Side-chain changes in an antibody Fv modelled against ThiS

The target is the thiamine biosynthesis protein ThiS from Candidatus Hadarchaeia: MADIKVTVKQAGKKNKREIRLDPHTTIADLLRKLGYSRETVVVRRNEKIVAEEERISDGDLIEILTIVTGG

The starting antibody Fv is: VH: EVQLVQSGAEVKKPGSSVKVSCKASGGTDRDYLISWVRQAPGQGLEWMGVILPIRGMPNYAQKFQGRVTITADESTSTAYMELSSLRSEDTAVYYCARIGLKYESLHAEYWGQGTLVTVSS VL: NFMLTQPHSVSESPGKTVTISCTRSSGSIDDTWVQWYQQRPGSAPTTVIYEDSKRPSGVPDRFSGSIDSSSNSASLTISGLKTEDEADYYCQSNDDNVIILVFGGGTKLTVL

Predicted complex (target, then binder):
């Protein structure tokens, strides 16, 4: 299967970027690739909060919201 | 439509603590933040901290780190803000505000009515 | 960290137009969305503009928001001023850590 293309942004910010991913990539895999700790973020896929084990589809909009208590 | 109802006004002595509640009614979304913002008499709005109730994940303004505790009870749709070691300059109206996660912006969509906390000897 | 600077007060006659500015001190005004809140005396704030220029349901279209990237500022414009518009107005944006709300100092609007 060909790579999938997704749009990734930080929630609340305007800048977006496209990322190419393996078609079997999960939210957890994406977070790991981008260097996020799963316990510090909430992820929306196409405007809905999703679990980390969910698969990512071609054309998805992935928004990452960091919620960190600083310490 | 969501409504946020806060606990009543309090008069506190310096050095004590206050715990303000913020109960949500209406609405079906579980994807929101509750932010706490205070306003001293004649002053502007000051952000104190926030919680994601569904995950119990708080974040605090550095100014209040160590004195503020923000919690949520998902079963009662209620958030709490506790401020300890109160001083006279903590006299303010304390607001809770709901931030919906379905918008591009992270803005306060709904506000509680405010809770006046007066700290005096 | 950055500041949002608003004029302390503005005044204008009923039926006229007023513009309230909100200037960001560092970083770009375009990084995050700008909101505007109205606060009448003795009341909680309410949202009149979100996502730079959008109005919540029930907010009249005489309230508009805009961004000026060249001056690193946002503006709230109220046309057809009514006496009920007399209130404090706060702009708000988000820090680089977007869960942190950053408020402007507020502007007192007097309708004479």
């Amino acid at each position: 299967m060909a790579d999938i293309k997704v749009t990734v942004k930080q929630a609340g910010k305007k800048n977006k970027r496209e990322i190419r991913l393996d078609p079997h990539t999960t939210i957890a895999d994406l977070l790991r690739k981008l260097g996020y700790s799963r316990e510090t973020v909430v992820v929306r896929r196409n405007e809905k909060i999703v679990a980390e084990e969910e698969r990512i589809s071609d054309g998805d909009l992935i928004e990452i919201l960091t919620i960190v208590t600083g310490g | 439509e969501v409504q946020l109802v806060q606990s009543g006004a309090e008069v506190k002595k310096p050095g004590s603590s206050v715990k303000v509640s913020c109960k949500a009614s209406g609405g079906t979304d579980r994807d929101y933040l509750i932010s706490w913002v205070r306003q001293a008499p004649g002053q502007g709005l000051e952000w104190m901290g926030v919680i994601l109730p569904i995950r119990g994940m708080p974040n605090y303004a550095q100014k209040f780190q160590g004195r503020v505790t923000i919690t949520a009870d998902e079963s009662t749709s209620t958030a709490y803000m506790e401020l300890s070691s109160l001083r006279s300059e903590d006299t303010a109206v304390y607001y809770c505000a709901r931030i919906g996660l379905k918008y591009e912006s992270l803005h306060a969509e709904y506000w509680g009515q405010g809770t006046l906390v007066t700290v005096s000897s | 960290n950055f500041m949002l600077t608003q004029p302390h007060s503005v005044s204008e006659s009923p039926g006229k137009t007023v513009t309230i500015s909100c200037t960001r001190s560092s970083g770009s005004i375009d990084d995050t969305w700008v909101q505007w809140y109205q606060q009448r005396p003795g009341s909680a704030p309410t949202t009149v503009i979100y996502e730079d220029s959008k109005r919540p349901s029930g907010v009249p279209d005489r309230f508009s928001g805009s961004i000026d990237s060249s001056s690193n500022s946002a503006s709230l414009t109220i046309s057809g001023l009514k006496t009920e518009d007399e209130a404090d107005y706060y702009c708000q944006s988000n820090d680089d850590n977007v869960i942190i709300l950053v408020f402007g100092g507020g502007t007192k609007l007097t309708v004479l």

Nothing here is measured in a lab: the structures are predicted, and each effect is judged from the modelled interface.

The first design makes the changes H:L52P/H:R55Y/H:L101Y/L:D52F (H: and L: mark the heavy and light chains, each numbered sequentially; target residues have no prefix). It is predicted to weaken binding greatly. In the parent, H:L52 and H:L101 rest against I67 and L65, H:R55 hydrogen-bonds to the V41 backbone, and L:D52 forms a salt bridge with K14. The variant cannot be placed reliably on the target, so there are no new contacts to compare and no single change to blame.

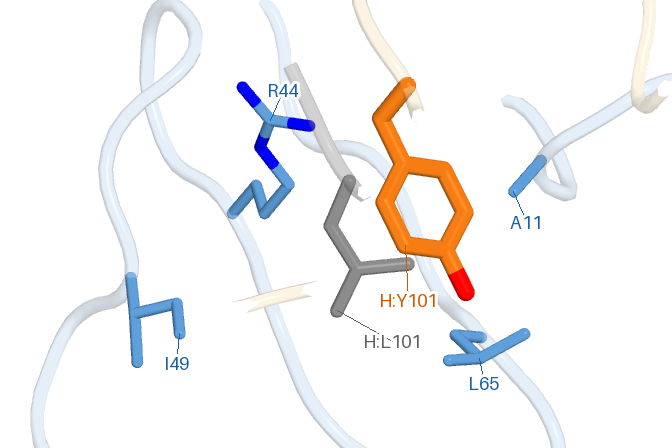
H:L101Y near target A11, R44, I49 and L65, with the old side chain gray, the new one orange and target residues blue. These views use one predicted model apiece and draw its polar contacts as dashes; the text follows the consensus of the predictions, so the two can differ.

H:N59Y/L:D30E is predicted to be harmless, though no improvement, so the parent stays. H:Y59 trades a hydrogen bond to the V68 backbone for packing along V68, T69 and G70. The longer L:E30 forms a salt bridge with K14, which aspartate only grazed. Exposed salt bridges compete with water, which may explain the lack of a net gain.

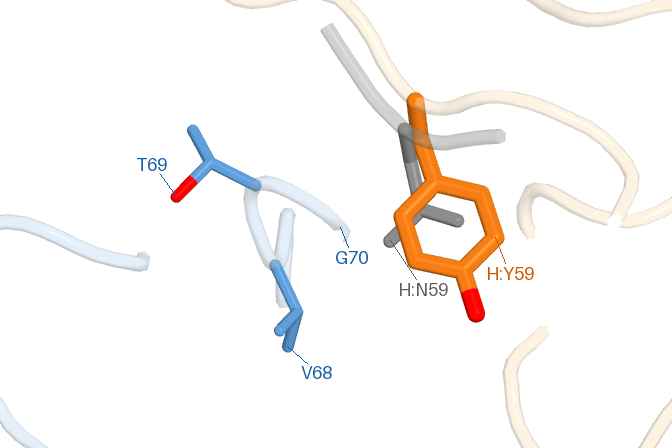
H:N59Y beside target V68, T69 and G70.

With H:Y103H/L:D30N, predicted affinity is essentially unchanged, and neither change is kept. Position H:103 loses its backbone hydrogen bond to R44, while L:N30 gains a hydrogen bond to K14. The two effects may cancel, or both may be small.

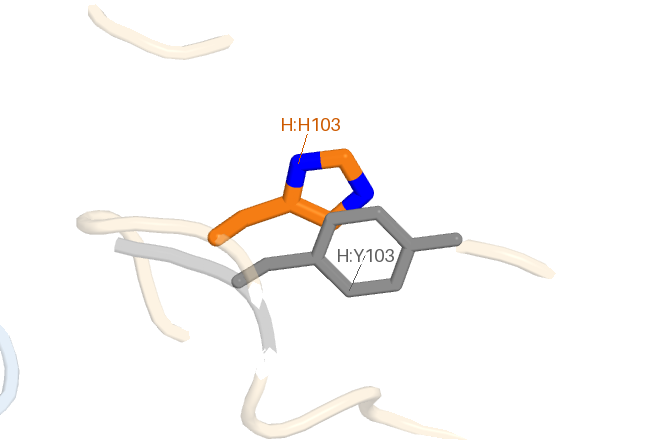
H:Y103H, with no target residue near enough to draw.

H:D31V/H:N59L has a neutral predicted effect and is not carried forward. Valine at H:31 keeps the contact with I49 and adds V42, as suits a nonpolar side chain. However, H:L59 gives up the hydrogen bond to V68 and only brushes T69, and the H:Y103 bond to R44 also disappears. The added packing may just offset these losses.

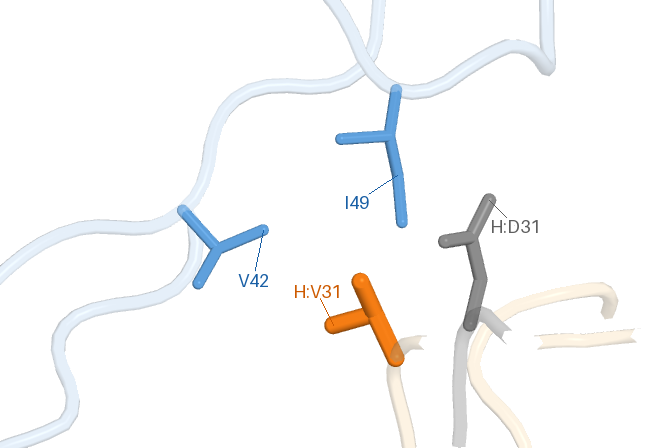
H:D31V with target V42 and I49.

H:L33N/H:L52T is predicted to impair binding and is dropped. H:L52 lay against I67, which threonine hardly reaches, and H:N33 loses the light contact that leucine had with L65 and I67. New contacts from H:R55 to V42 and from H:N59 to the T69 backbone do not compensate. Smaller, polar side chains probably cover this hydrophobic patch poorly.

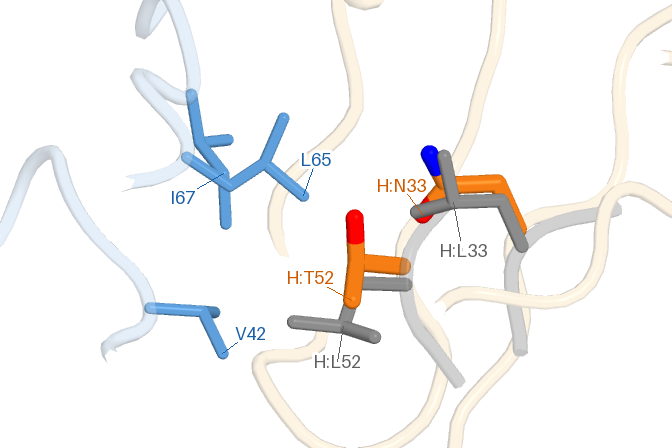
H:L52T and H:L33N with target V42, L65 and I67.

H:D31E/H:Y103F is predicted to strengthen binding and becomes the parent. H:D31 simply leaned on I49. Glutamate, one methylene longer, forms a salt bridge with R44, hydrogen-bonds to the I49 backbone and lies against K48 and I49. H:F103 loses the backbone bond to R44 and has no lasting contact, and L:W33 leaves G12. The glutamate is the likelier source of the gain, though it is not tested alone.

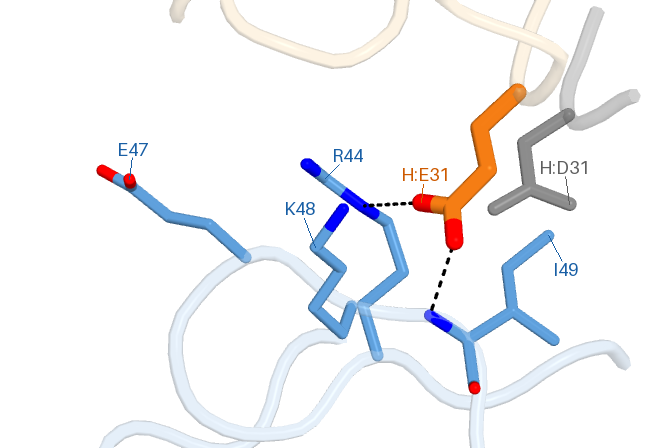
H:D31E among target R44, E47, K48 and I49.

For H:N59V/H:E104H/L:D31G/L:I99L, the predicted effect is negative, and the parent stands. Histidine at H:104 replaces the K9 salt bridge with hydrogen bonds to G12 and E63. H:V59 loses the bond that asparagine makes to the I67 backbone in this parent, and L:L99 keeps I67 but loses L65. Several backbone bonds appear, including one from L:G31 to K14, yet H:E31 loses its bonds to R44 and I49. The two missing salt bridges may outweigh the additions.

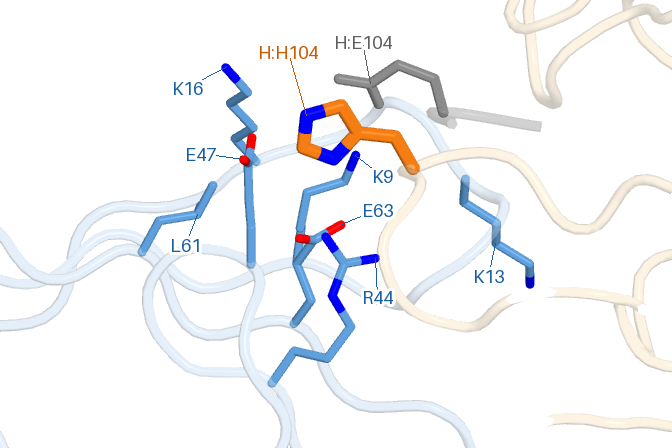
H:E104H with nearby target residues, including K9, K16, R44 and E63.

Predicted affinity decreases with H:N59I/H:E104S, which is also set aside. H:I59 exchanges the I67 backbone bond for packing against V68, and H:S104 exchanges the K9 salt bridge for a backbone bond with G12. H:E31 again loses its bonds to R44 and I49. An acid at H:104 plausibly suits the nearby target lysines, but both designs that remove it also put a beta-branched residue at H:59, so the causes remain entangled.

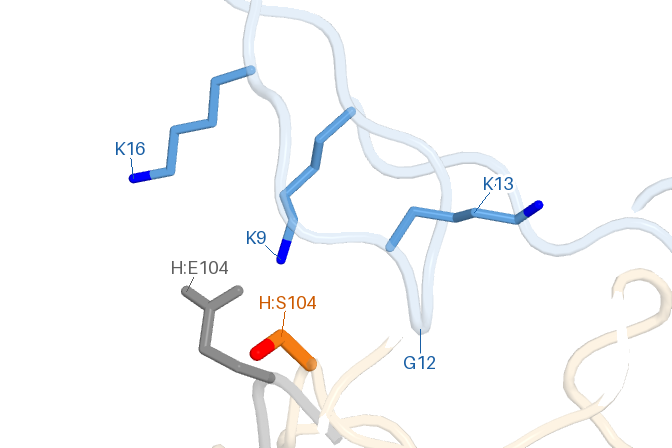
H:E104S with target K9, G12, K13 and K16.

H:L101Q/H:L106V is predicted to be very harmful and is discarded. H:Q101 retains the backbone hydrogen bond to R44 but loses leucine's packing against R44 and L65. The shorter H:V106 only skims A11, G12 and L65, where leucine sat against G12. New contacts from H:F103 and H:R55 do not rescue the design. This suggests that the nonpolar bulk of one or both CDR-H3 leucines matters beyond their backbone.

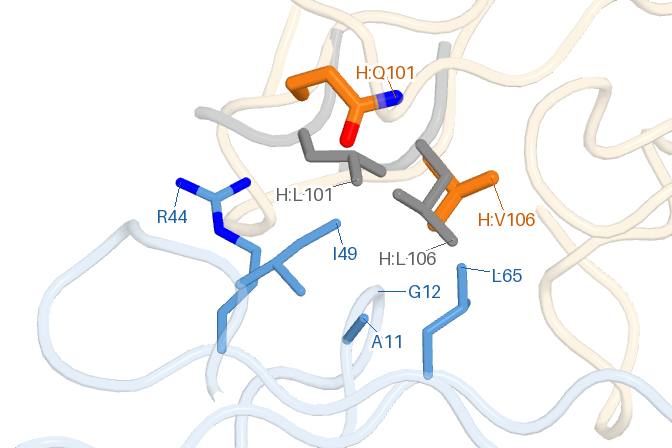
H:L101Q and H:L106V with target A11, G12, R44, I49 and L65.

For H:K102G/L:I29L/L:D96P/L:I99T, the predicted effect is positive, and all four changes pass into the parent. L:P96 settles against K13, which aspartate scarcely met. L:T99 gives up packing with L65 and I67 but makes two hydrogen bonds to the T66 backbone, one through its own backbone. Positions H:102 and L:29 remain marginal contacts. Elsewhere, H:M57 gains T40 and V41 and the L:T32 backbone bonds to K14, while L:N97 and L:V98 lose contacts. Proline may help CDR-L3 adopt a better-fitting shape, but the four contributions cannot be separated.

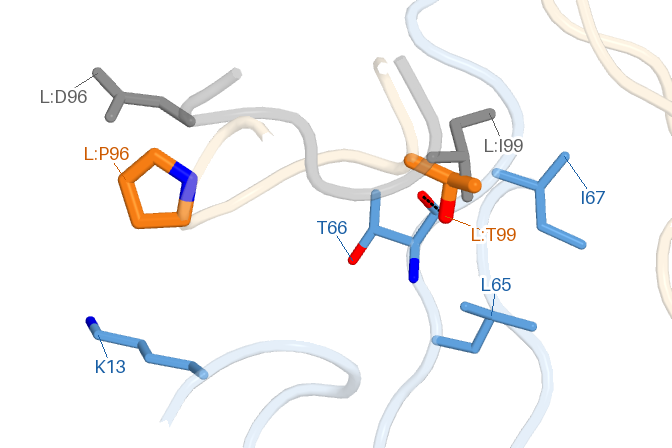
L:I99T and L:D96P with target K13, L65, T66 and I67.

H:M57F/H:N59T is predicted to impair binding severely, so the parent is retained. H:M57 spreads across T40, V41, V42 and I67, whereas phenylalanine reaches only I67. H:T59 gains a hydrogen bond to the V68 backbone. A flexible methionine probably follows this surface better than a rigid ring, although the beta-branched threonine may share the blame.

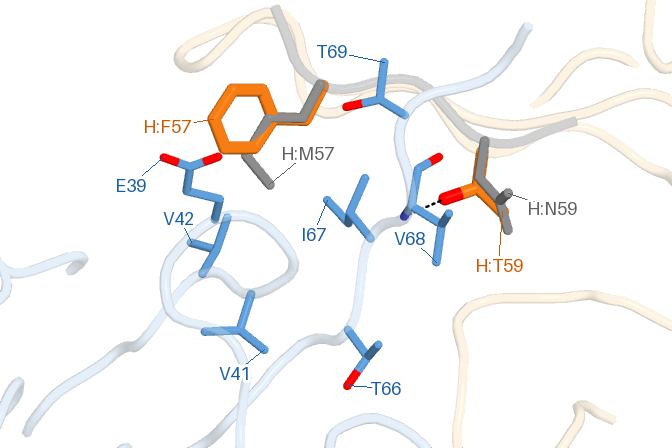
H:M57F and H:N59T with target residues including V41, V42, I67 and V68.

With H:L33F/H:R55N, predicted affinity decreases, and the pair is dropped. H:F33 adds I67 to the existing L65 contact, but H:M57 loses V41. Of arginine's faint contacts with V42, I49 and V50, H:N55 keeps only V42. These modest shifts do not clearly explain the result.

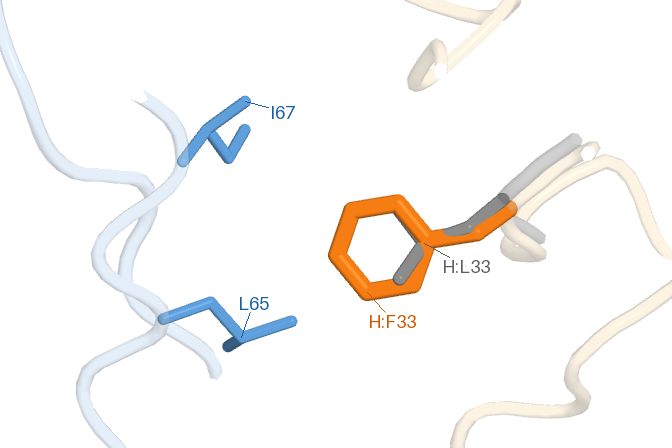
H:L33F beside target L65 and I67.

L:D30R/L:N94L leaves predicted binding about where it was and is not adopted. Position L:30 only grazes K14 with either charge, consistent with its earlier tolerance of glutamate and asparagine. L:L94 stays against G12 but loses the hydrogen bond to its backbone, a loss perhaps balanced by new packing between H:L106 and A11.

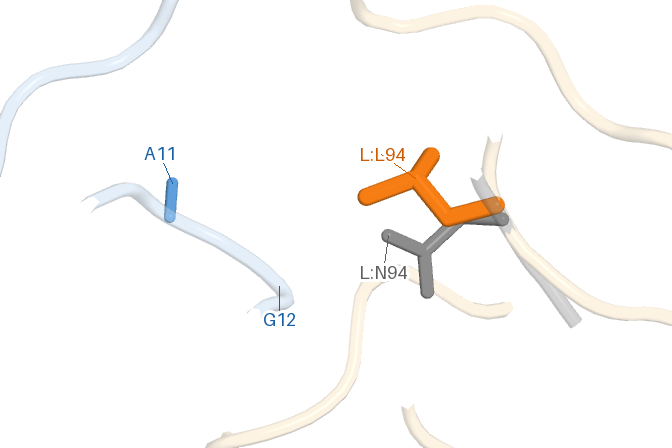
L:N94L next to target A11 and G12.

H:L52V/L:N94P is predicted to weaken binding and goes no further. Valine preserves the contacts with V42 and I67, while L:P94 touches G12 without the hydrogen bond. That bond was also absent with leucine, so its loss alone seems an unlikely cause. More telling may be that H:L101 stops packing against R44 and L65, and H:F103 takes its place there.

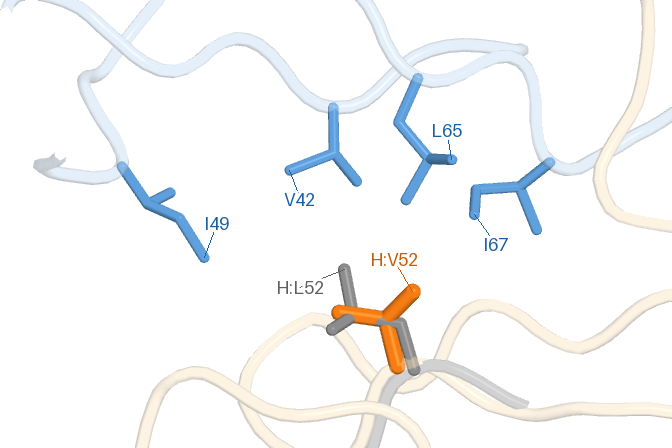
H:L52V with target V42, I49, L65 and I67.

The pair H:I54T/L:D30E is predicted to be harmful, leaving the parent in place. H:T54 loses isoleucine's contact with I49, while L:E30 gains a backbone bond to K14. H:F103 again moves in as H:L101 loses its packing, and H:L106 comes away from G12. Since L:D30E was tolerated in an earlier pair, the loss of hydrophobic contact at H:54 is the stronger suspect.

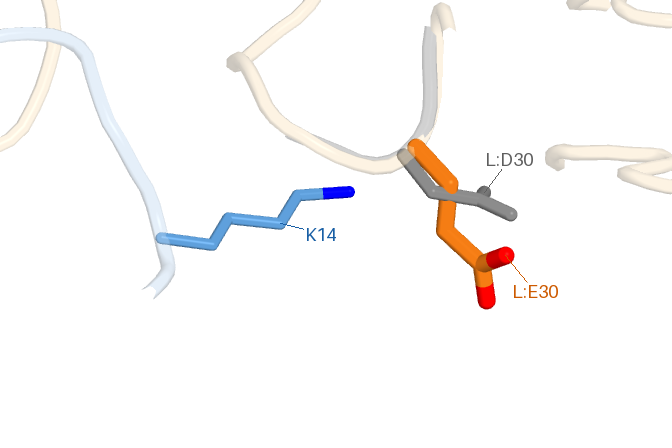
L:D30E beside target K14.

H:F103Y/L:T99I is predicted to improve binding and becomes the parent. Both changes restore starting residues. L:I99 keeps the backbone-to-backbone bond with T66 and replaces threonine's second hydrogen bond with packing against L65. The L:N97 backbone gains a bond to Q10, although H:L33 loses L65 and H:M57 loses V41. Neither aromatic residue at H:103 holds a steady contact, so the gain may come from isoleucine combining backbone pairing with nonpolar packing, though an indirect role for tyrosine is possible.

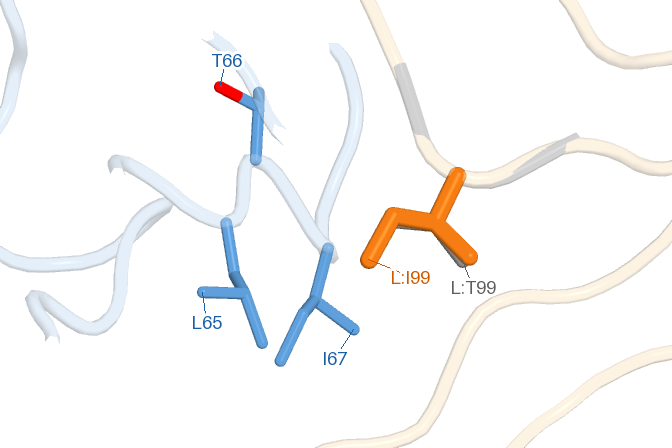
L:T99I with target L65, T66 and I67.

H:G100S/L:L29I is predicted to be harmless but brings no gain, so neither change is kept. Neither glycine nor serine at H:100 engages the target consistently, and L:I29 adds only a faint touch on K14. Both positions appear to contribute little directly.

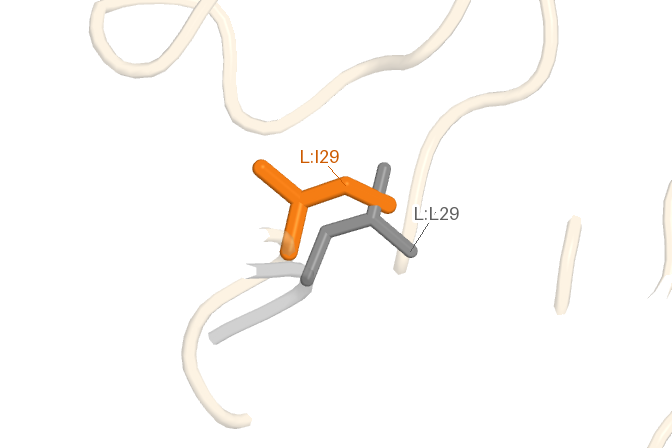
L:L29I, with no target residue within drawing range.

For L:N97Y/L:I99Y, the predicted effect is negative, and the parent remains. L:Y97 lies against Q10 but loses the backbone hydrogen bonds to Q10 and T66, and L:Y99 loses both L65 and T66. The contacts of L:V98 with T66 and H:E104 with K16 also go, as does the L:N94 bond to G12, while L:D31 gains a salt bridge with K13. One or both rings are probably too bulky for CDR-L3 to lie along the target strand.

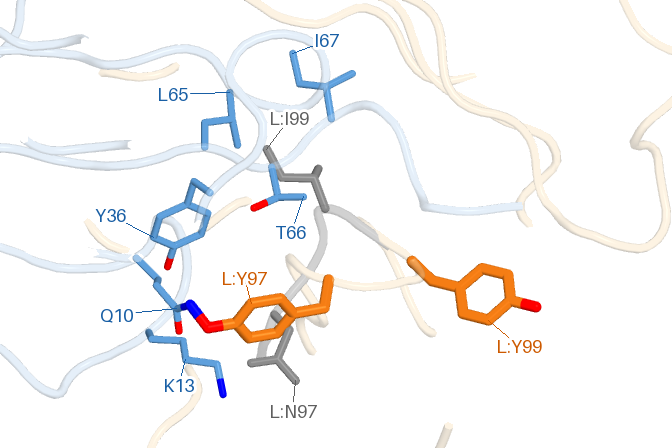
L:N97Y and L:I99Y with target residues including Q10, K13, L65 and T66.

The best design overall is the parent produced by H:F103Y/L:T99I. It differs from the start by H:D31E/H:K102G/L:I29L/L:D96P, has a confidently modelled interface, and is predicted to bind far more strongly. Its sequence is: VH: EVQLVQSGAEVKKPGSSVKVSCKASGGTDREYLISWVRQAPGQGLEWMGVILPIRGMPNYAQKFQGRVTITADESTSTAYMELSSLRSEDTAVYYCARIGLGYESLHAEYWGQGTLVTVSS VL: NFMLTQPHSVSESPGKTVTISCTRSSGSLDDTWVQWYQQRPGSAPTTVIYEDSKRPSGVPDRFSGSIDSSSNSASLTISGLKTEDEADYYCQSNDPNVIILVFGGGTKLTVL

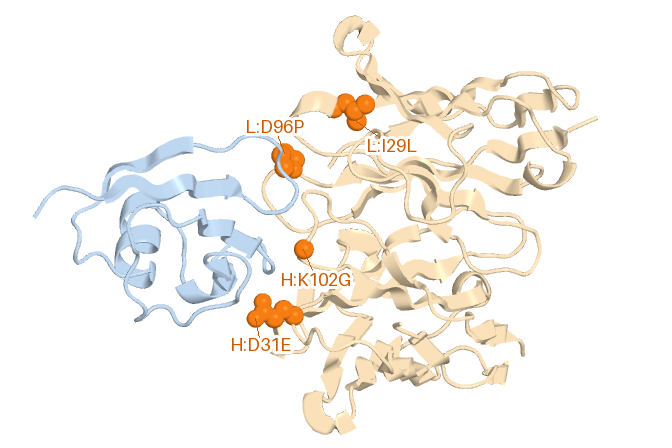
The whole final complex, with the target pale blue, the binder pale orange and side chains that differ from the start as orange spheres.

The predictions favor a binder that covers the target's hydrophobic V42, I49, L65 and I67 with aliphatic or flexible nonpolar side chains: leucine at H:52 and H:101, methionine at H:57 and isoleucine at L:99, probably supported by H:I54. Around this patch they favor acids that reach basic target residues, pairing H:E31 with R44, H:E104 with K9 and K16, and L:D52 with K14.

They also favor a close fit to the target's backbone. H:N59 bonds to I67, and CDR-L3 pairs with T66. H:L106, L:W33, L:N94 and L:P96 rest against the loop from G12 to K14, while the backbones of L:D31 and L:T32 bond to K14. Position L:30 appears permissive.

Because the changes come in groups, the cautions are inferences. The predictions disfavor shrinking the hydrophobic contacts or making them polar, removing the acid at H:104 alongside a beta-branched residue at H:59, and placing aromatic rings at H:57, H:101, L:97 or L:99.